The surface this binder covers is a mostly nonpolar groove between helices of the target, dotted with tyrosines and edged with charged residues. The target is a helix-turn-helix transcriptional regulator from Staphylococcus, possibly only one domain of it, and the binder is a 93-residue helical miniprotein. Every structure and every ranking here comes from computation; nothing has been tested at the bench.

Target sequence: MHDLCKISCISSSETIKLFKRYVGMTPFQYLLHYRLEKCAKQLKLTHNNVTEVAMDCGFSTTSYFIQMFKDKYKVTPKQFQLSH
Starting binder sequence: SSFSKEEKREIARELARILAKFKKELRAAKAKGDKDEIRRAKINFLRKLREAEDKYGDPELVMFLLMKLWDLIMDAPEDLTEEELEEIVRRVV

Co-folded model of the target and the binder:
């Protein structure tokens, strides 16, 4: 069971819209960005491979992590790690 | 989640205080029509939310509890007392 599924089951669409209005993104996007930021910190601080970083940060697949990371940071996780 | 019910209540209490402060600041800023104060209230809220997520290490649980508390606190017509916040926490956890 995903906690984001629980959020949508108990929160009205109005509540999600208000959160987006004040935060600038949905609760799902907020958590995605939180995870990506944790991954970026780990990549700077460790020599862990990309798969280890993805799993430590809660991504179920490395390919999804790489795509989402690249969308946010405009470079792959490996490129990010090597340049920092 | 590895948190006990009482630990989840402690998290919810912290989140309830964060929401109550945000609501109070936001209402005061909106009453003045002060866009800078509205922006500052949002920044303060987001900073406190991030601090809670980092403190407890479970951003999914923090967000889940926050959304359960949101309607009860943000939709209340008046500012809530500490006793009223505790009652809300007991209802959601």
């Amino acid at each position: 069971m995903h906690d984001l599924c629980k959020i949508s089951c108990i929160s009205s669409s109005e509540t999600i819209k208000l959160f987006k209005r004040y935060v600038g993104m949905t609760p799902f996007q907020y958590l995605l960005h939180y995870r990506l930021e944790k991954c970026a910190k780990q990549l700077k601080l460790t020599h862990n491979n990309v798969t280890e970083v993805a799993m430590d940060c809660g991504f179920s697949t490395t390919s999804y992590f790489i795509q989402m990371f690249k969308d946010k940071y405009k470079v792959t996780p490996k490129q990010f790690q090597l340049s920092h | 989640s590895s948190f006990s019910k009482e630990e989840k209540r402690e998290i919810a209490r912290e989140l309830a205080r964060i929401l109550a402060k945000f609501k109070k600041e936001l209402r005061a800023a909106k009453a003045k029509g002060d866009k800078d104060e509205i922006r500052r209230a949002k920044i303060n809220f987001l900073r406190k939310l991030r601090e809670a997520e980092d403190k407890y290490g479970d951003p999914e649980l923090v967000m889940f509890l926050l959304m359960k508390l949101w309607d009860l606190i943000m939709d209340a017509p008046e500012d809530l007392t500490e006793e009223e916040l505790e009652e809300i926490v007991r209802r959601v956890v």

In the starting design, binder helix 3 fills the groove. M63 lies against target I7, F19, P27, Y30 and L31, F64 against K6, I7 and I10, M67 against I7, T15, F19 and P27, and W70 against T15, L18, F19 and Y22. Helix 2 runs along target Y30 and Y34 through L49, R50, E53 and D54, while helix 1 reaches target Y22 through F22 and L26. At the rim, binder E60 pairs with target R35. Each round below altered the running best, and a variant replaced it only if it ranked as a better predicted binder.

Round 1 combined F22R/E60T. Binder F22, on helix 1, packed against target Y22; E60, at the start of helix 3, touched target D3 and formed a salt bridge with target R35. The double variant was a poorer predicted binder, and the starting design stayed the running best. R22 made only marginal contact with Y22, while T60 still touched D3 and swapped the salt bridge for a hydrogen bond to R35. Binder F64 also lost K6 and I7, and M67 lost I7. Replacing an aromatic ring with a charged chain beside Y22 may have contributed, but the pair can't be separated.

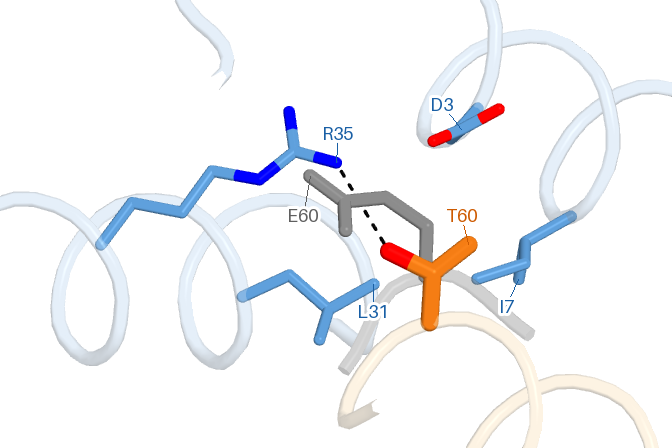
Binder E60T, with the old side chain in gray, the new one in orange and target residues D3, I7, L31 and R35 in blue. Throughout, dashed lines are the polar contacts of just the one model drawn; only those that persist from model to model count as bonds in the text.

Round 2 moved into the groove with M63F/F64D. M63 touched target I7, F19, P27, Y30 and L31, and its neighbor F64 covered K6, I7 and I10. This too was a poorer predicted binder, so nothing was carried forward. F63 kept all of the old contacts except L31, but D64 kept only I10, and binder M67 let go of I7. New contacts from binder F45 to V23 and L46 to Y30 didn't make up the difference. An acidic group is probably a poor match for the isoleucines here, though M63F may share the blame.

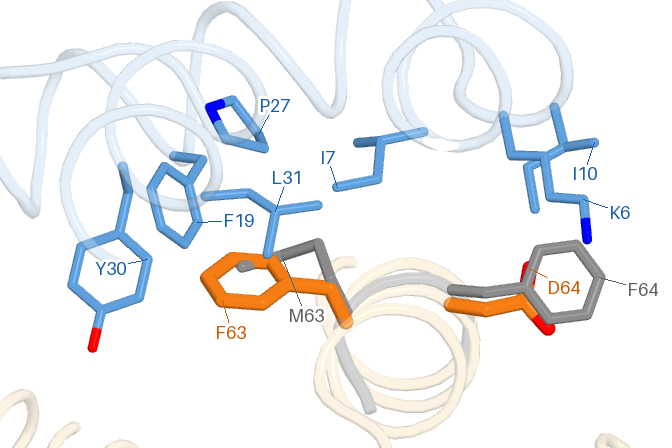
Binder M63F and F64D, near target residues K6, I7, I10, F19, P27, Y30 and L31.

In round 3 the substitutions were L49F/M63K. L49, on helix 2, rested on target Y30; M63 had the same broad set of groove contacts as before. The result was a far poorer predicted binder, and the running best was unchanged. The model could not place the variant reliably, so its contacts can't be read. A lysine's charge would be expected to sit badly among the nonpolar residues around position 63, but L49F was present as well.

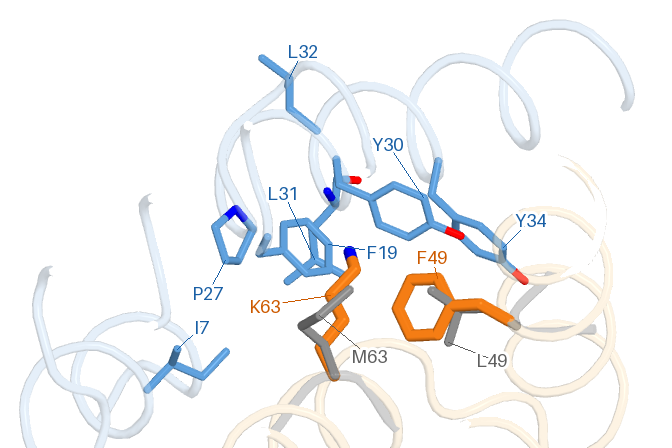
Binder M63K and L49F laid onto the earlier design's pose, near target residues I7, F19, P27, Y30, L31, L32 and Y34.

Round 4 made two conservative changes, L26V/L61I. L26 on helix 1 packed against target Y22, and L61 on helix 3 made only slight contact with target D3. The variant ranked level with the running best, which was kept. V26 still met Y22, I61 had no stable contact, and binder F64 and M67 both lost I7 while E60 came close to the like-charged D3. The near-equal ranking fits an exchange of one branched nonpolar side chain for another at both positions.

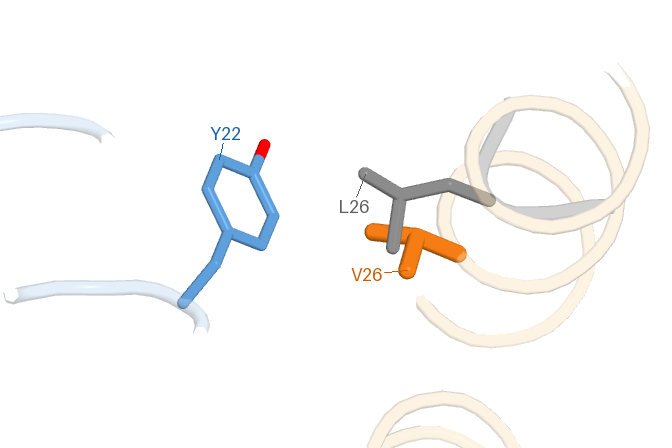
Binder L26V, near target residue Y22.

Round 5 tested F64L/M67S. F64 touched target K6, I7 and I10, and M67, a turn further along helix 3, packed on I7, T15, F19 and P27. The pair was a far poorer predicted binder and was dropped. No dependable placement came out of the model, so there are no new contacts to describe. Serine is small and polar where methionine had filled nonpolar space, which is a plausible cause, although F64L could also have contributed.

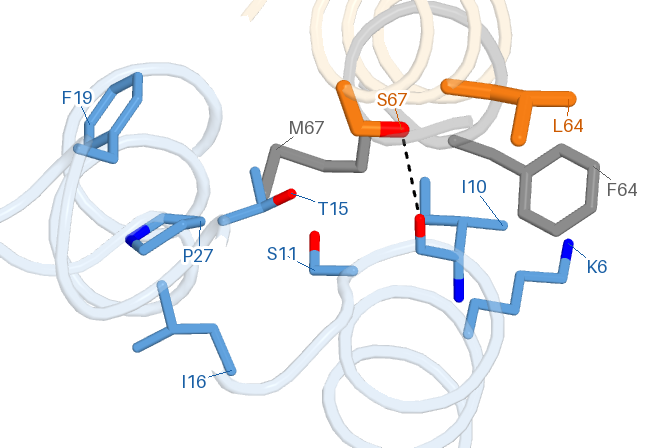
Binder M67S and F64L, near target residues K6, I10, S11, T15, I16, F19 and P27.

Round 6 paired L46Q/E60L. L46, on helix 2, packed on target V23, and E60 held its salt bridge to R35 and its contact with D3. In predicted binding the variant was about equal to the running best, and it was not carried forward. Q46 stayed on V23 and its side chain added a hydrogen bond to the backbone of target Y22. L60 gave up the salt bridge but touched both D3 and I7. Binder F45 gained V23, while F64 and M67 lost I7. Gains and losses may simply have offset each other.

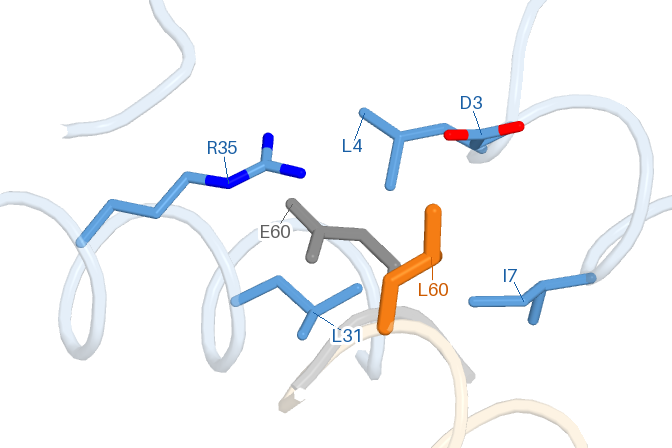
Binder E60L, near target residues D3, L4, I7, L31 and R35.

Position 60 changed again in round 7, this time as K42R/E60D. K42, on helix 2, packed on target Y22, and E60 was still the residue paired with R35. This was a better predicted binder, and it became the running best with R42 and D60 in place. The R42 side chain formed hydrogen bonds to the backbone of target R21, Y22 and V23 and packed on V23 and G24. D60 kept the salt bridge to R35 and the contact with D3, whose like charge lay close by. Binder F22 and F45 gained V23 and L46 gained Y30, while F64 and M67 lost I7 and M67 also lost T15. The new hydrogen bonds may have helped, but neither substitution can be credited alone.

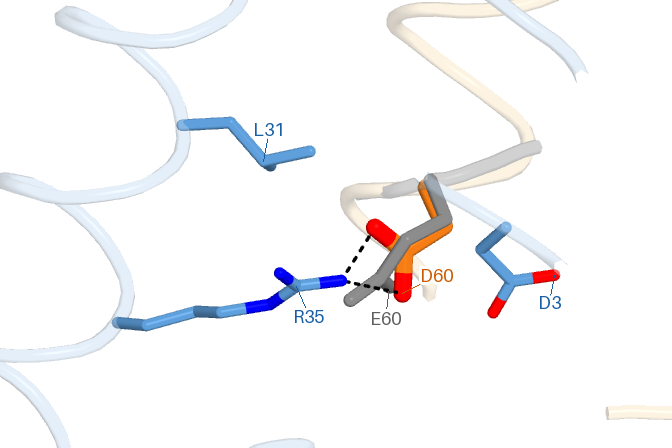
Binder E60D, near target residues D3, L31 and R35.

Round 8 was a single substitution, F22W. In the new running best, F22 packed on target Y22 and V23. The tryptophan variant came out about even as a predicted binder, so F22 was retained. W22 kept Y22 but not V23. Elsewhere, binder M67 picked up T15 and I16 and W70 picked up L18, against the loss of V23 by F45 and W70 and of Y30 by L46. One aromatic ring system replacing another beside a tyrosine is a reasonable explanation for the small effect.

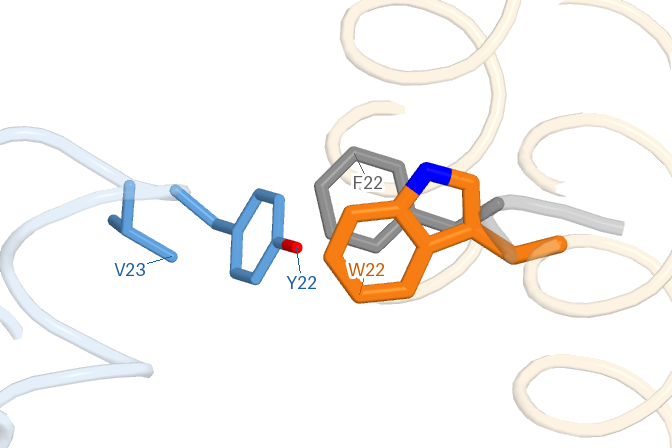
Binder F22W, near target residues Y22 and V23.

Round 9 changed the same residue alone, F22L, starting from the same contacts with target Y22 and V23. It was a poorer predicted binder, and F22 stayed. L22 still touched Y22 but lost V23, which binder R42 and F45 lost as well; L46 lost Y30. R42 gained Y22 and M67 gained T15. Leucine is nonpolar but has no ring, so the missing aromatic surface is the likelier reason.

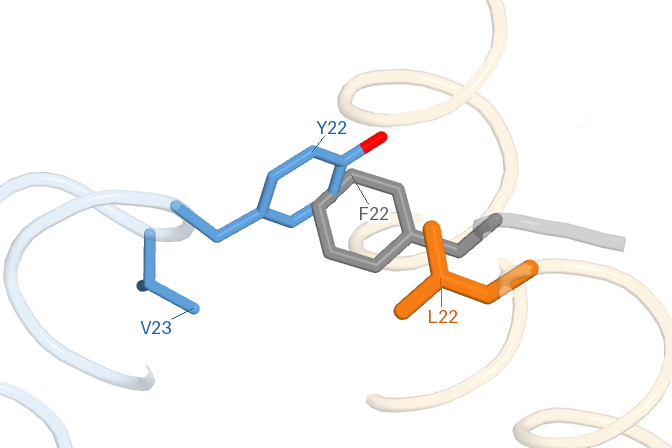
Binder F22L, near target residues Y22 and V23.

Round 10 took two helix 2 positions together, L49Y/E53K. L49 packed on target Y30, and E53 both hydrogen-bonded to Y30 and packed against Y30 and Y34. The outcome was a far poorer predicted binder, leaving the running best as it was. Again the interface could not be modelled with confidence. Tyrosine is larger and more polar than leucine and may not suit the space beside Y30, but the charge reversal at 53 is confounded with it.

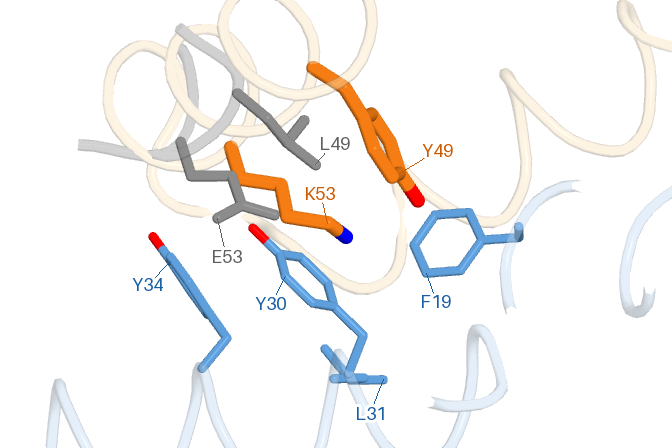
Binder E53K and L49Y, near target residues F19, Y30, L31 and Y34.

Round 11 introduced P59R/F64H. P59, at the start of helix 3, packed on target Y34, and F64 now touched K6 and I10. The pair was a far poorer predicted binder and was set aside. Its pose was too uncertain to show what either new side chain did. One possibility is that a long, charged arginine is a poor replacement for a compact nonpolar proline against Y34.

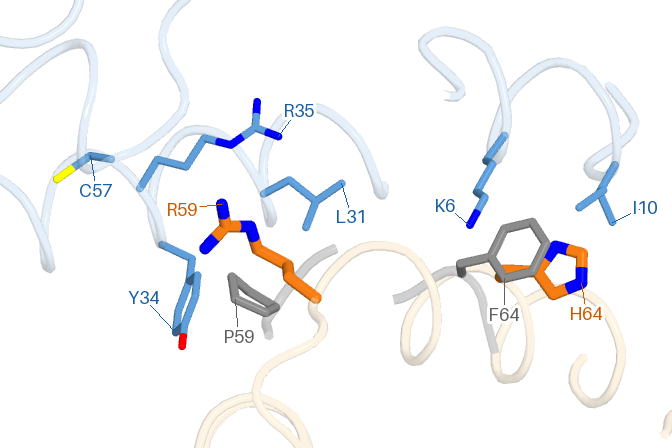
Binder P59R and F64H, near target residues K6, I10, L31, Y34, R35 and C57.

Round 12 made F64H by itself in the same running best, where F64 touched target K6 and I10. This time the variant matched the running best as a predicted binder, and F64 was kept. H64 held on to I10 but not K6, and binder K68 lost I10. Histidine still offers a ring to I10, which may be why little changed. Set beside round 11, this points to P59R, alone or in combination with H64, as the source of that large drop.

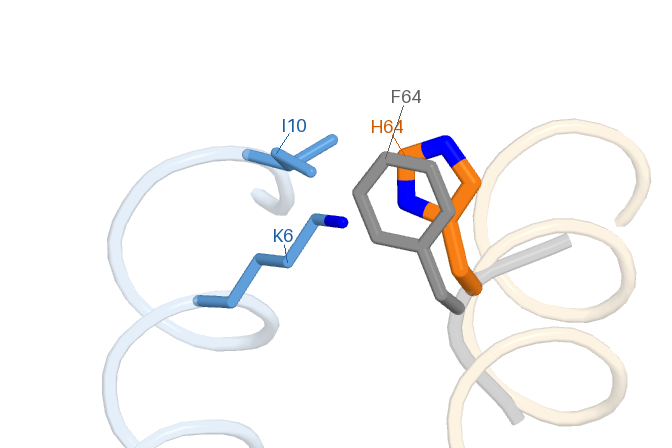
Binder F64H, near target residues K6 and I10.

Round 13 was M67L, at a residue that packed on target F19 and P27. Predicted binding was essentially unchanged, so the methionine remained. L67 met the same two residues; binder R42 gained Y22 and F22 lost V23. Leucine and methionine are both nonpolar and similar in size, which fits the flat result.

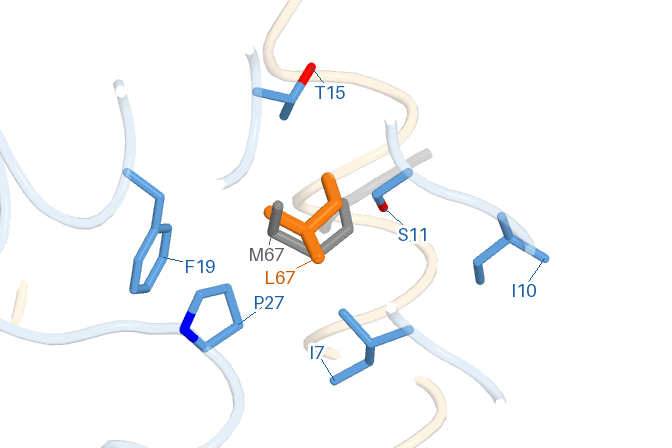
Binder M67L, near target residues I7, I10, S11, T15, F19 and P27.

Round 14 joined F45I/L49H on helix 2. F45 packed on target F19 and V23, and L49 on Y30. Together they gave a far poorer predicted binder, and the running best stood. The variant had no trustworthy pose. A polar histidine in place of L49 and the loss of the ring at 45 are both candidate causes, and this round can't choose between them.

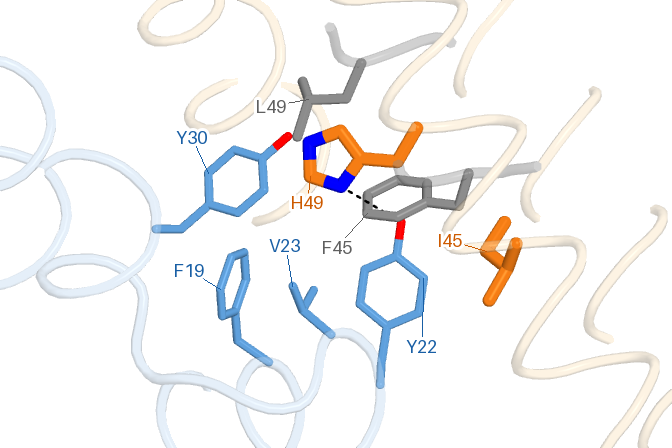
Binder L49H and F45I, near target residues F19, Y22, V23 and Y30.

Round 15 tried R42K/L46I. R42 hydrogen-bonded to the backbone of target R21, Y22 and V23 and packed on V23 and G24; L46 packed on V23 and Y30. The variant was neither better nor worse to any meaningful degree as a predicted binder, and it was not adopted. K42 lost those hydrogen bonds and packed on Y22, while I46 kept only V23. Binder L49 and L66 gained F19 and M67 gained T15, but F22 and W70 lost V23 and M74 lost Y22. The contacts don't clearly explain the even result, which also cautions against crediting round 7 to R42's hydrogen bonds.

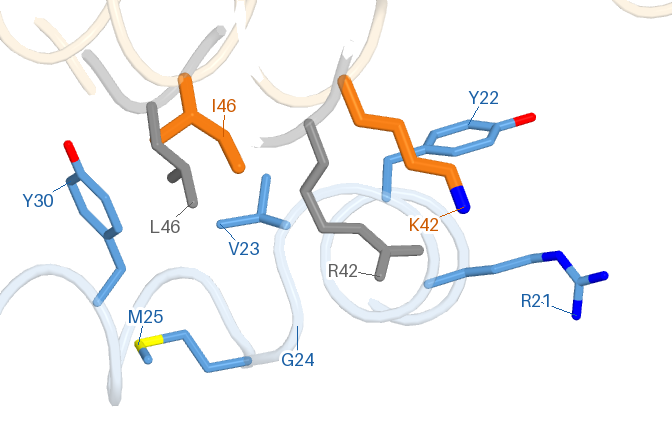
Binder R42K and L46I, near target residues R21, Y22, V23, G24, M25 and Y30.

Round 16 combined L46D/D75L. L46 packed on target V23 and Y30, and D75, near the end of helix 3, only grazed target L18. The variant was a better predicted binder and became the running best, now carrying R42, D46, D60 and L75. D46 hydrogen-bonded to Y30 through both its side chain and its backbone and packed on it, giving up V23. L75 packed on L18, as binder W70 now did too. F22 and R42 lost V23, and R50 lost Y34. A polar partner for a tyrosine and a nonpolar one for a leucine both make chemical sense, but the gain belongs to the pair.

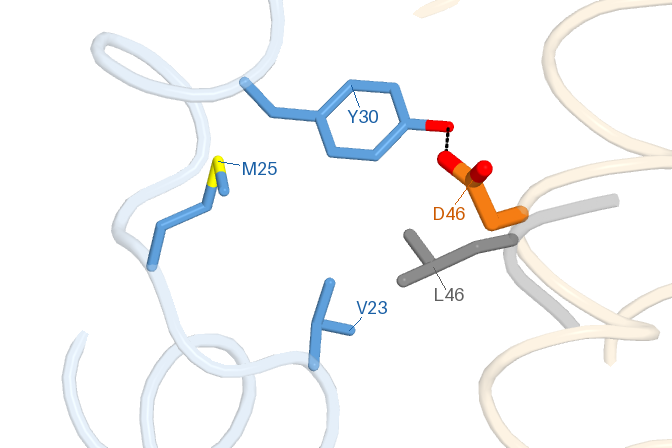
Binder L46D, near target residues V23, M25 and Y30.

Round 17 substituted D54Q/M63Q. D54, on helix 2, hydrogen-bonded to target Y34 and formed a salt bridge with K38; M63 packed on F19, P27, Y30 and L31. The result was a far poorer predicted binder, so both original residues stayed. No reliable contacts could be assigned. Glutamine is neutral, so it can't keep the salt bridge to K38, and it is more polar than methionine in the groove; either change could have done the damage.

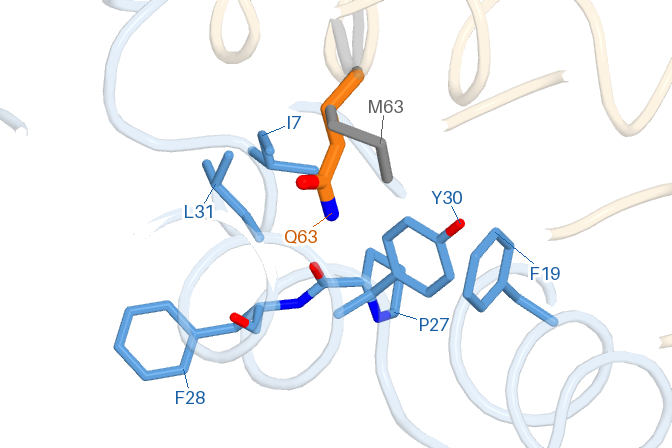
Binder M63Q laid onto the earlier design's pose, near target residues I7, F19, P27, F28, Y30 and L31.

Round 18 changed only R50H. R50 formed a salt bridge with target E37. Predicted binding was on a par with the running best, and R50 was kept. H50 hydrogen-bonded to Y30 and E37 and packed on Y30 and Y34, while the backbone of binder D54 gained a hydrogen bond to Y34. These new contacts may have compensated for the lost salt bridge.

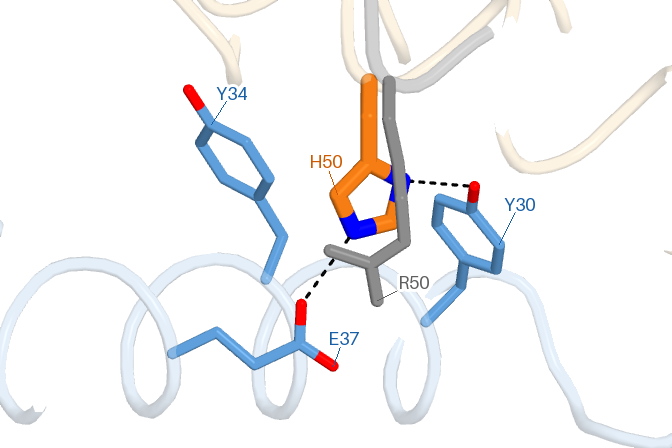
Binder R50H, near target residues Y30, Y34 and E37.

Round 19 was the single substitution E53L. In this running best, E53 packed on target Y34 without a hydrogen bond. The variant was a better predicted binder and replaced the running best. L53 packed on the same tyrosine, and the only other recorded change was that binder P59 lost L31. Since nothing else was altered, the gain can be assigned to this position; a nonpolar side chain probably suits the ring of Y34 better than a charged one.

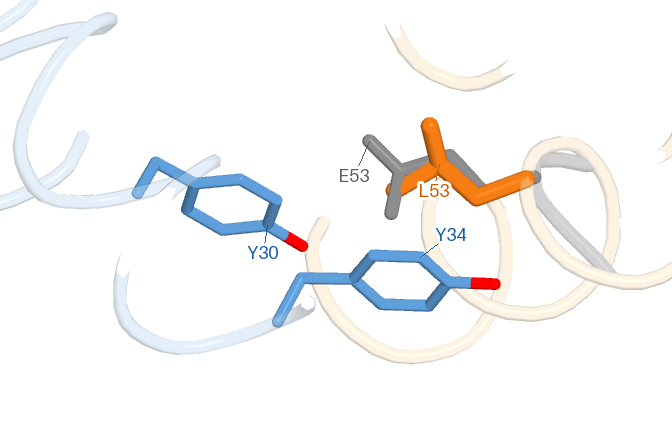
Binder E53L, near target residues Y30 and Y34.

That variant is the overall best. It differs from the starting design by K42R, L46D, E53L, E60D and D75L, and it ranked as a far better predicted binder than the start.

Final binder sequence: SSFSKEEKREIARELARILAKFKKELRAAKAKGDKDEIRRARINFDRKLREALDKYGDPDLVMFLLMKLWDLIMLAPEDLTEEELEEIVRRVV

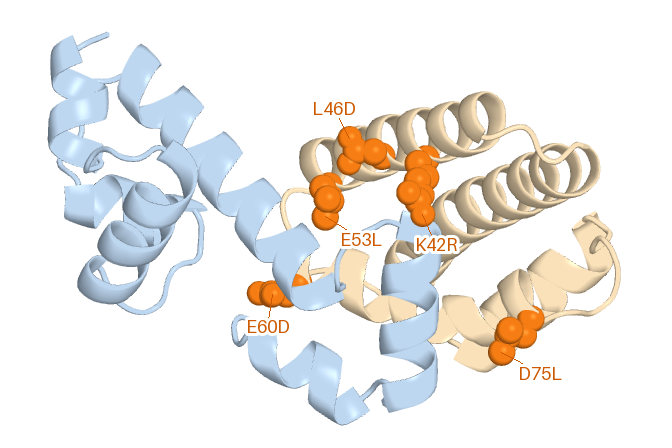
The whole final complex, with the target in pale blue, the binder in pale orange and the side chains that differ from the start shown as orange spheres.

Taken together, the predictions favor a binder that keeps the nonpolar core of helix 3 in the groove. M63 sits against target P27, Y30 and L31, and every variant that replaced it fell, though always alongside another change. Position 67 wants a nonpolar side chain: leucine did as well as methionine, while serine appeared only in a pair that failed badly. Position 64 is more forgiving, since histidine alone was tolerated opposite I10, but aspartate and leucine appeared only in losing pairs. P59 is best left in place against Y34.

On helix 2, leucine at 49 looks like the safe choice beside Y30: phenylalanine, tyrosine and histidine each came with a large drop, though never alone. Leucine at 53 is the clearest single gain, and lysine there is a risk seen only in combination. D54 deserves to stay for its contacts with Y34 and K38, while position 50 accepts either arginine or histidine near E37. On helix 1, position 22 favors an aromatic residue facing Y22; tryptophan held level and leucine did not.

At the edges the evidence is softer. Aspartate at 46 and leucine at 75 arrived together, as did arginine at 42 and aspartate at 60, so each pair is supported more firmly than any of its members. An acid at 60 can pair with R35, yet leucine there was tolerated in one pair. What the predictions most consistently disfavor is putting charged or strongly polar side chains into the nonpolar groove, and disturbing several of its contacts at once.